Designing a minibinder for the phosphohistidine phosphatase SixA

A phenylalanine on a loop of Komagataeibacter SixA marks the target site, its ring lying between the first strand and second helix of a 92-residue minibinder. All structures and binding outcomes here are computed, not measured, and may be mistaken.

Target sequence: MPDRSEGGIPTRRLIVMRHAQAAPAPFGEMGMHADLERPLTPHGHETAARQGAWLRARHFAPELVLVSPSLRTRQTLDAIGSFYGDQAPDIRYVNTLYDATAETIRDSLYAVPDKINNIMILGHNPGLQGLVLHWAGGHCPPGLENMLIRGFPPASIACFSTDQRWNTATDGEIRLVELSCQ

Starting binder: MRIEIDVFLPEEYAEELVRRLRRVVRRYARRYPRGPRELRLVFNITLSGEREGGRGYRRRREVLEVRVPDPRVREELLRELEAVLNEFQELI

Predicted complex (target, then binder):
């Protein structure tokens, strides 16, 4: 039996979520400013709320939420609601998550203080899908790999666990535990 | 007539977007093969991707010229171009 030494790192959880469905920007003005301001659709609000209930049912209680500053990620965070029991997480808006590659997202995780065990990242494709596929590589439950190959659609949640420090975890030491797609 | 369209995308989608926009425009160009190309579509594309120590975004301009004298057909073309752009926005 693995022994939990005094001061040892407990099992850690990382929740990765893509924002819910967003409306397109007006034709003719689809630059970065307009993209930042794309709001959720009514369907997006509904699916985000369902994912909030899903998170609550699993007792996921992040200590820290890293979230892109775009309107659609902010509205997704609001719509998932208070899925986290008694203690609200520290919420940090991270500018580089808006247009993050998978590597940039991983770097944001590496910067998290080692005392933080449970983290949520709320961001965008293609970086999120790339990161999720990379970490799931060859070590995911049957059926989930097929879902990930088809994409990581709006409001998708991937839950990972690790026993490692955030800044030293290797790809093989972060494991996909659950996936919820809408 | 000149229409400017600003677009923001991850760099990995750039070639496919341009290919799809060109394909749409070529289909409409076949309807009016003779005469001046009076419609100029300018796509100003800002591309995100890998960065090196604070490197800025990359920009690409795609200019497509076509003859579409019928206003109703022109509106149809613009709707198809919008549909293509919306598909890519849904990816991010």
């Amino acid at each position: 039996m693995p022994d939990r030494s005094e001061g040892g790192i407990p099992t850690r959880r990382l929740i990765v979520m893509r924002h819910a469905q967003a409306a397109p920007a007006p034709f003719g003005e689809m630059g970065m400013h307009a993209d930042l301001e794309r709001p959720l659709t009514p369907h997006g609000h509904e699916t985000a709320a369902r994912q909030g209930a899903w998170l609550r049912a699993r007792h996921f209680a992040p200590e820290l939420v890293l979230v892109s500053p775009s309107l659609r990620t902010r509205q997704t965070l609001d719509a998932i609601g208070s899925f986290y029991g008694d203690q609200a997480p520290d919420i940090r808006y991270v500018n580089t998550l808006y247009d993050a590659t998978a590597e940039t997202i991983r770097d944001s995780l590496y910067a998290v203080p080692d005392k933080i065990n449970n983290i949520m990242i709320l961001g965008h494709n293609p970086g999120l899908q790339g990161l999720v596929l990379h970490w799931a590589g060859g070590h995911c439950p049957p059926g989930l790999e097929n879902m990930l190959i088809r994409g990581f659609p709006p409001a998708s949640i991937a839950c990972f666990s690790t026993d490692q420090r955030w800044n030293t975890a290797t790809d093989g030491e972060i494991r996909l535990v659950e996936l919820s797609c809408q | 007539m000149r229409i400017e369209i600003d677009v923001f995308l991850p760099e990995e989608y750039a070639e496919e977007l341009v290919r799809r926009l060109r394909r749409v425009v070529r289909r409409y160009a076949r309807r009016y093969p003779r005469g001046p190309r009076e419609l100029r579509l300018v796509f100003n594309i800002t591309l995100s991707g890998e960065r090196e120590g604070g490197r800025g975004y990359r920009r690409r301009r795609e200019v497509l010229e076509v003859r579409v004298p019928d206003p109703r057909v022109r509106e149809e073309l613009l709707r198809e171009l919008e549909a293509v752009l919306n598909e890519f926005q849904e990816l991010i």

Each mutant is made from the parent sequence, the best design so far, which is replaced only when a mutant improves on it. Residues belong to the binder unless marked as the target's.

1. Phe8 and Tyr57 both contact target Met32, while Leu81 and Leu85 rest against target Phe27. What follows from Phe8Leu, Tyr57Asn, Leu81Tyr and Leu85Arg? Result: By the model, this mutant is far less likely to bind, and no reliable complex emerges. Losing the strands' aromatic rings and putting a charge beside target Phe27 may both hurt.

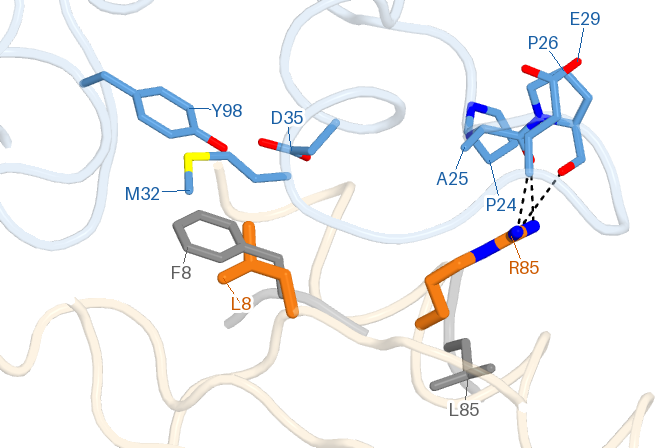
Phe8Leu and Leu85Arg, with old side chains gray, new ones orange, and target residues including Pro24, Met32 and Tyr98 blue. Here and below, any dashes link polar atoms that lie close in one sampled model; the text follows the consensus of the predictions, so the two can differ.

2. Phe8 touches target Met32 and Tyr98, Glu12 meets target Pro126, Leu85 contacts target Phe27 and Met30, and Ile92's backbone hydrogen-bonds to target His19, Arg72 and His124. How do Phe8Thr, Glu12Lys, Leu85Trp and Ile92Tyr fare? Result: Binding is predicted to be far less likely. The model cannot place the binder with confidence, so the cause remains unclear.

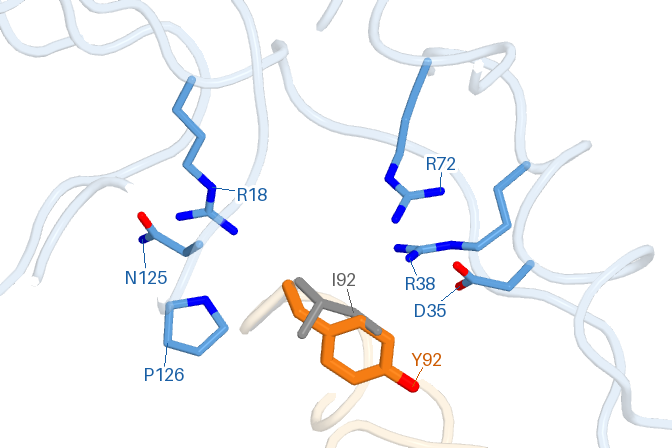
Ile92Tyr with target Arg18, Arg38, Arg72 and Asn125.

3. Val7 grazes target Met30, Glu82 contacts target Phe27, and Glu90's backbone hydrogen-bonds to target Arg18, which Leu91 brushes. What do Val7Asn, Glu82Met, Glu90Trp and Leu91Ser do? Result: The model rates binding far less likely and finds no dependable arrangement. Polar side chains at 7 and 91 may remove useful hydrophobic surface, but neither is tested alone.

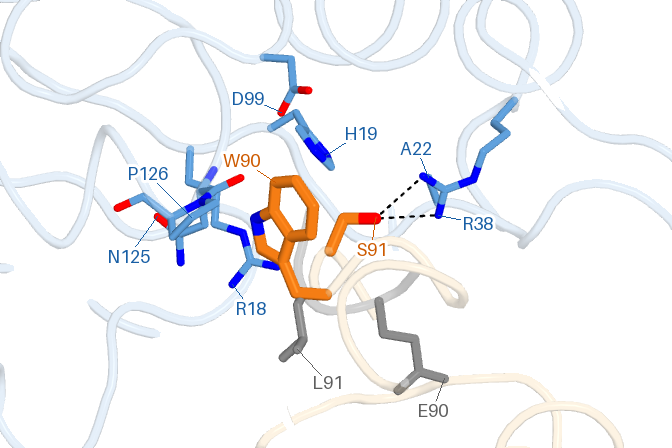
Glu90Trp and Leu91Ser with target Arg18, His19, Arg38 and Asn125.

4. Asp6 pairs its backbone with target Met30 and Gly31, Pro10 touches target Pro126, Val68 has no lasting contact, and Leu91 brushes target Arg18. What about Asp6Glu, Pro10Ser, Val68Leu and Leu91Glu? Result: This mutant is less likely to bind, by the model. Glu6 and Ser10 keep the old contacts, and Glu91's backbone hydrogen-bonds to target Arg18, so the contacts do not explain the decline.

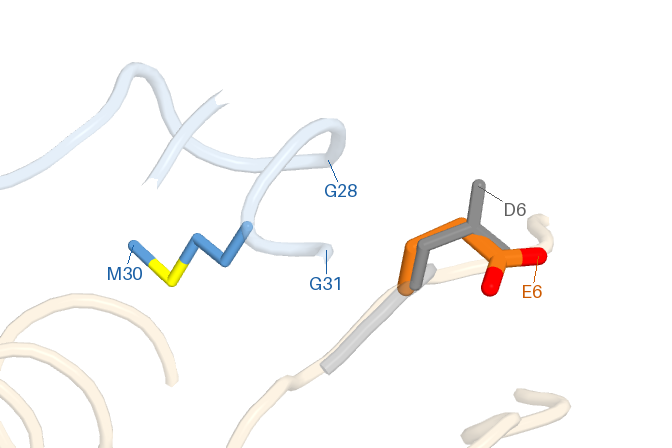
Asp6Glu with target Gly28, Met30 and Gly31.

5. Ile5 lies against target Phe27 and Gly28, and Glu50 sits near the likewise negative target Glu103. What is the effect of Ile5Val and Glu50Leu? Result: The model finds binding about as likely as before, and the parent sequence stays. Val5 retains only target Phe27, while Leu50 makes no stable contact. Relief of repulsion might offset lost packing, or neither may matter much.

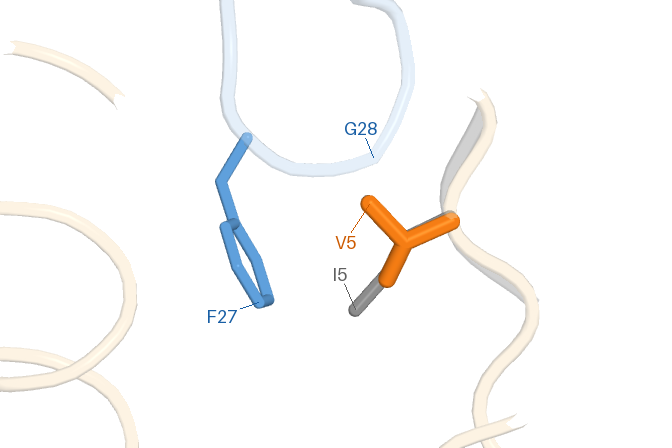
Ile5Val with target Phe27 and Gly28.

6. Ser48 touches target Asp99, Leu85 spans target Phe27 and Met30, Leu91 grazes target Arg18, and Ile92's backbone bonds to target His19, Arg72 and His124. How do Ser48Tyr, Leu85Ile, Leu91Met and Ile92Thr perform? Result: Binding becomes far less likely in the model. Ile85 loses target Phe27, Gln89 loses target Met30, and Thr92 bonds instead to the backbone of target Asn125. The second helix and tail may be seated less well.

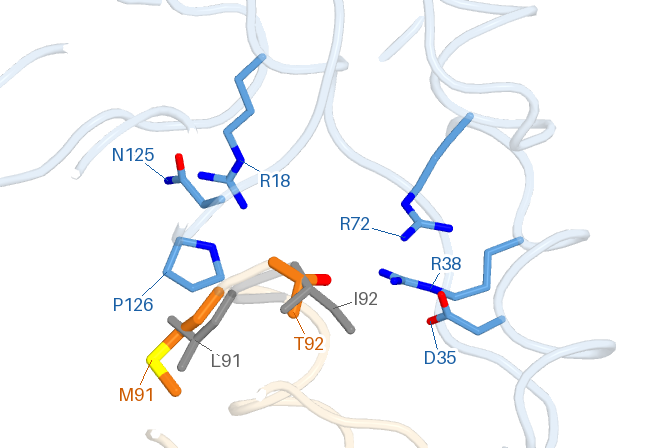
Ile92Thr and Leu91Met with target Arg18, Arg72, Asn125 and Pro126.

7. Asp6 and Val7 run alongside target Met30 and Gly31, Glu82 meets target Phe27, and Leu91 skims target Arg18. What comes of Asp6Gln, Val7Trp, Glu82Ala and Leu91Met? Result: The mutant is computed to be far less likely to bind. Trp7 now leans on target Met30, but Leu85 loses that contact, and Gln6 lacks the backbone bond to target Gly31. The bulky tryptophan may disturb the loop's fit.

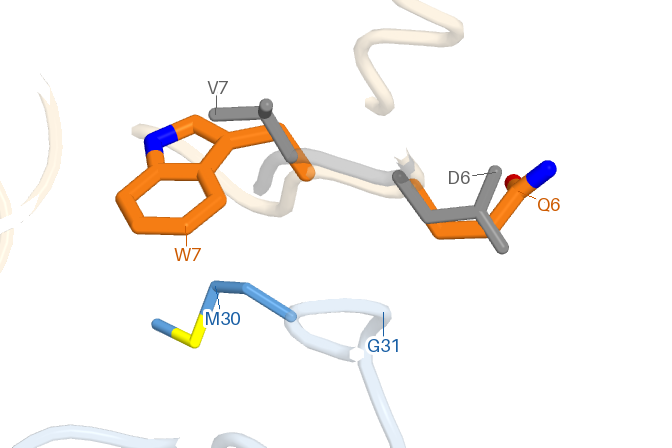
Asp6Gln and Val7Trp with target Met30 and Gly31.

8. Asp6 pairs with target Met30 and Gly31, Tyr57 hydrogen-bonds to target Asp99, and Leu78 and Glu82 flank target Phe27. What happens with Asp6Phe, Tyr57Arg, Leu78Tyr and Glu82Val? Result: By the model, binding is far less likely, with no trustworthy placement. A reshaped pocket for target Phe27 and the loss of Tyr57 are both possible causes.

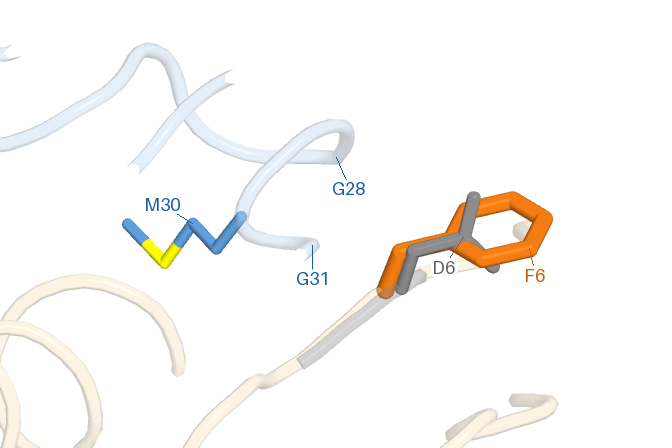
Asp6Phe, overlaid on the parent's pose, with target Gly28, Met30 and Gly31.

9. Phe8 and Tyr57 share target Met32, while Glu12 and Tyr13 touch target Pro126. Where do Phe8Tyr, Glu12Gly, Tyr13Ala and Tyr57Arg lead? Result: The model judges this mutant less likely to bind. Target Asp99 gains hydrogen bonds with Tyr8 and Gly49 and a salt bridge with Arg57, but Gly12 and Ala13 let go of target Pro126. The new polar contacts apparently fail to make up for lost packing.

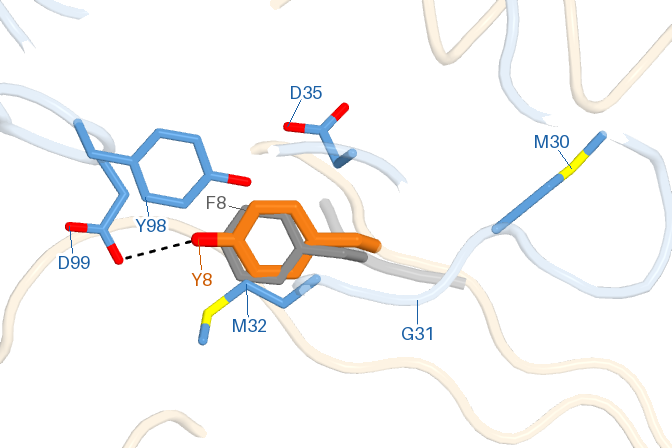
Phe8Tyr with target Met32, Asp35, Tyr98 and Asp99.

10. Ile5 contacts target Phe27, Phe8 target Met32, and Ser48 target Asp99, while Gln89 hydrogen-bonds to the backbone of target Ala25. What do Ile5Gln, Phe8Tyr, Ser48Arg and Gln89Val bring? Result: Predicted binding is far less likely, and the complex is uncertain. Valine cannot make glutamine's side-chain hydrogen bond, and a polar residue at 5 probably suits target Phe27 poorly.

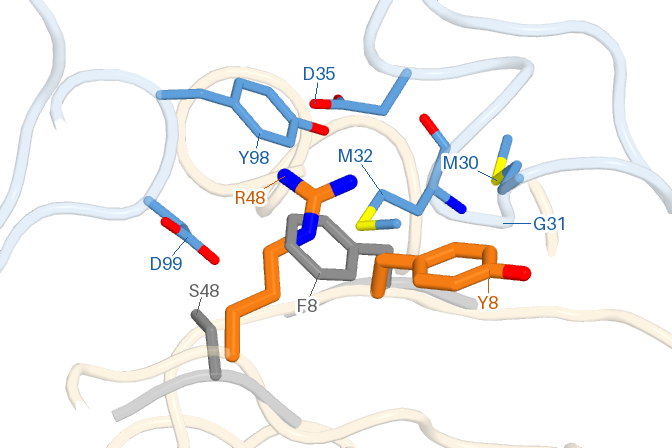
Phe8Tyr and Ser48Arg, overlaid on the parent's pose, with target Met32, Tyr98 and Asp99.

11. Glu12 touches target Pro126, whereas Arg37, Ile45 and Asp70 have no consistent target partner. How do Glu12Ile, Arg37Glu, Ile45Leu and Asp70Ser compare? Result: This mutant is more likely to bind, by the model, and becomes the parent sequence. Ile12 keeps the contact and may suit proline's nonpolar ring better, although the other substitutions could help through the binder's fold.

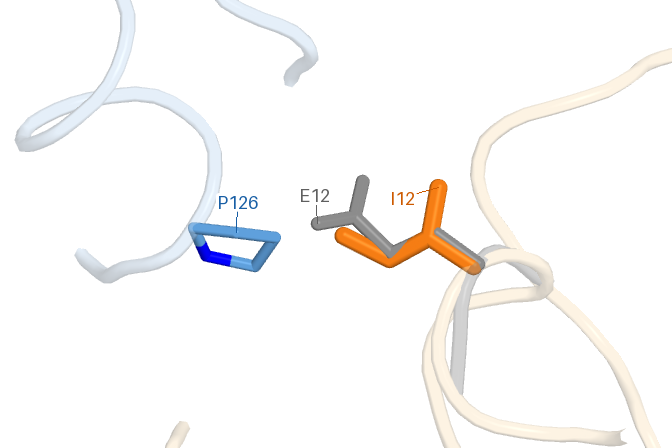
Glu12Ile with target Pro126.

12. Ile12 rests on target Pro126, and Ile92's backbone bonds to target His19 and Arg72. What follows from Ile12Val and Ile92Thr? Result: The model makes binding less likely. Val12 only grazes the proline, while Thr92 keeps target His19 but trades target Arg72 for target Arg38 and Asn125. Either position may prefer the larger hydrophobic side chain.

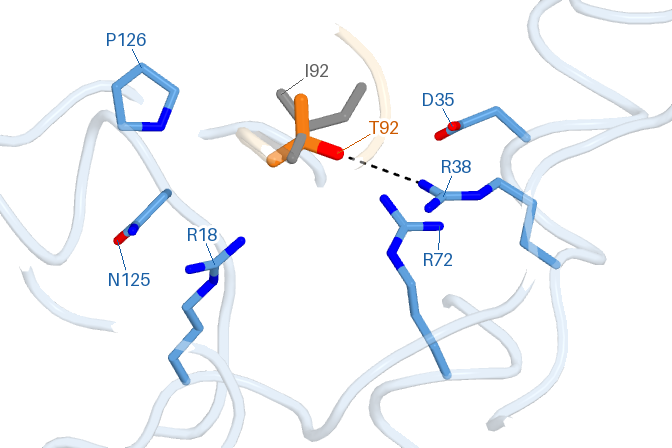
Ile92Thr with target Arg38, Arg72 and Asn125.

13. Glu4, Val18, Leu47 and Gly54 all lack lasting target contacts. What do Glu4Arg, Val18Leu, Leu47Ile and Gly54Arg do? Result: Binding is more likely, by the model, and all four enter the parent sequence. Arg4 merely brushes target Gly28. Elsewhere, Phe8 replaces Tyr57 in packing against target Asp99, Ser48 hydrogen-bonds to that aspartate, and Arg55 bonds to the backbone of target Tyr98. The benefit may come indirectly, from repositioned strands.

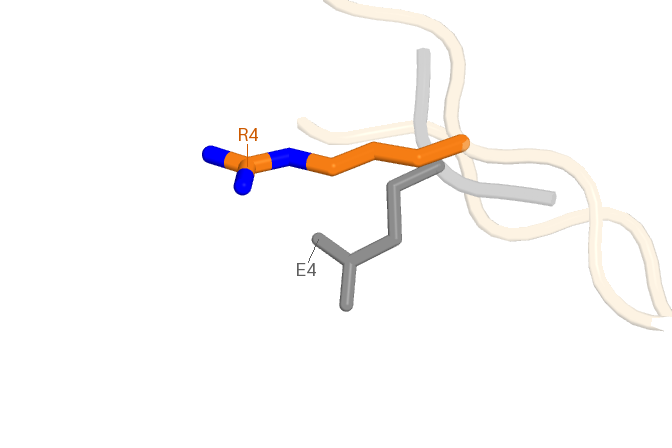
Glu4Arg, with no target residue near enough to be drawn.

14. Asp6 now pairs its backbone with target Gly28 and Met30, and Gly56 has no regular contact. What about Asp6Tyr and Gly56Val? Result: The model finds this mutant more likely to bind, so it becomes the parent sequence. Tyr6 preserves the pairing, while Arg55 shifts from target Tyr98 to target Asp99, forming a salt bridge. Tyrosine and valine both favor strands and may steady the sheet.

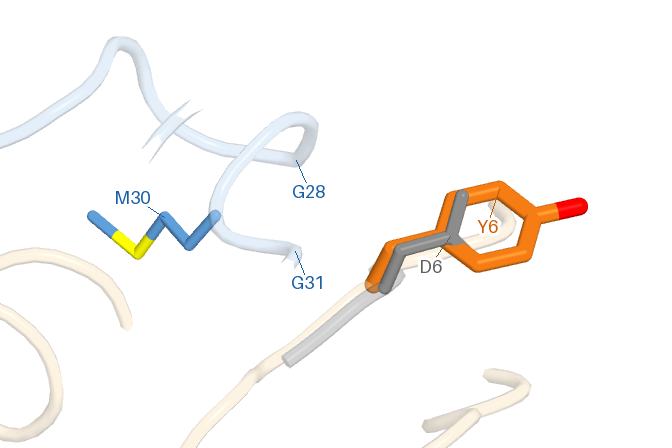
Asp6Tyr with target Gly28, Met30 and Gly31.

15. Ile5 and Glu82 contact target Phe27, Arg54 skims target Thr101, and Tyr57 touches target Met32 and hydrogen-bonds to target Asp99. How do Ile5Val, Arg54Pro, Tyr57Met and Glu82Lys fare? Result: Binding is predicted to be less likely. Val5 and Lys82 keep their contacts, but Met57 loses the hydrogen bond, and Glu50, Gly53 and Arg55 lose target Thr101. Proline may distort the third strand, compounding the missing hydroxyl.

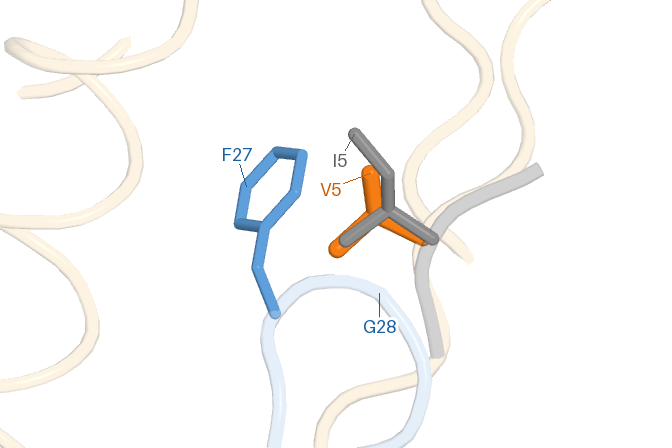
Ile5Val with target Phe27 and Gly28.

16. Arg4 grazes target Gly28, and Asn86 lies against target Pro24. What is the effect of Arg4Val and Asn86Leu? Result: By the model, the mutant is less likely to bind. Leu86 also reaches target Met30, but Tyr57 loses its bond to target Asp99, and Gly53 and Arg55 lose target Thr101. These distant losses may outweigh the added packing.

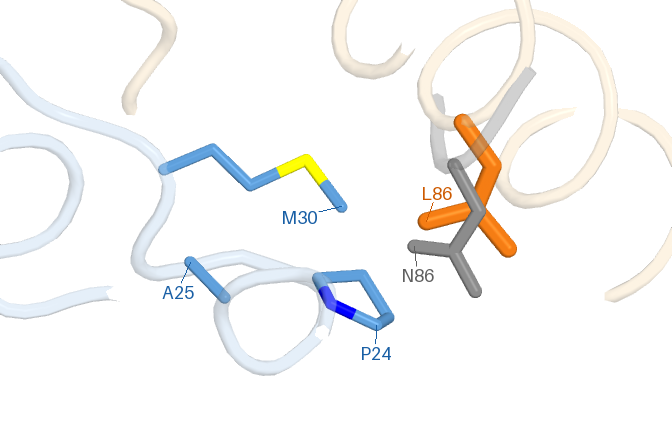
Asn86Leu with target Pro24, Ala25 and Met30.

The best design is mutant 14, predicted to be far more likely to bind than the start. It carries Glu4Arg, Asp6Tyr, Glu12Ile, Val18Leu, Arg37Glu, Ile45Leu, Leu47Ile, Gly54Arg, Gly56Val and Asp70Ser.

Final binder: MRIRIYVFLPEIYAEELLRRLRRVVRRYARRYPRGPEELRLVFNLTISGEREGRRVYRRRREVLEVRVPSPRVREELLRELEAVLNEFQELI

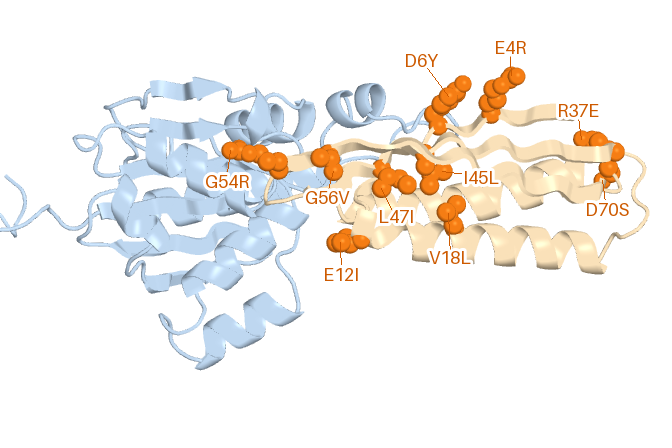
The whole final complex, with the target pale blue, the binder pale orange and substituted side chains as orange spheres.

The predictions favor a largely hydrophobic cradle for target Phe27, built from Ile5, Leu78, Leu81, Glu82 and Leu85. Beside it, Tyr6 and Phe8 pair their backbones with the target loop, and Phe8 lies against target Met32. Nonpolar Pro10 and Ile12 cover target Pro126. Target Asp99 is best served by hydrogen-bond donors and a positive charge, supplied by Ser48, Tyr57 and Arg55. Gln89 bonds to target Ala25, while the backbone of residues 89 to 92 engages target Arg18 and Arg38.

The predictions also favor substitutions around these anchors that leave the existing core in place. They disfavor mutants that replace Phe8, Tyr57, Leu85 or Ile92, put glutamine at 5, or put proline at 54. Because every mutant combines several substitutions, each of these preferences remains an inference.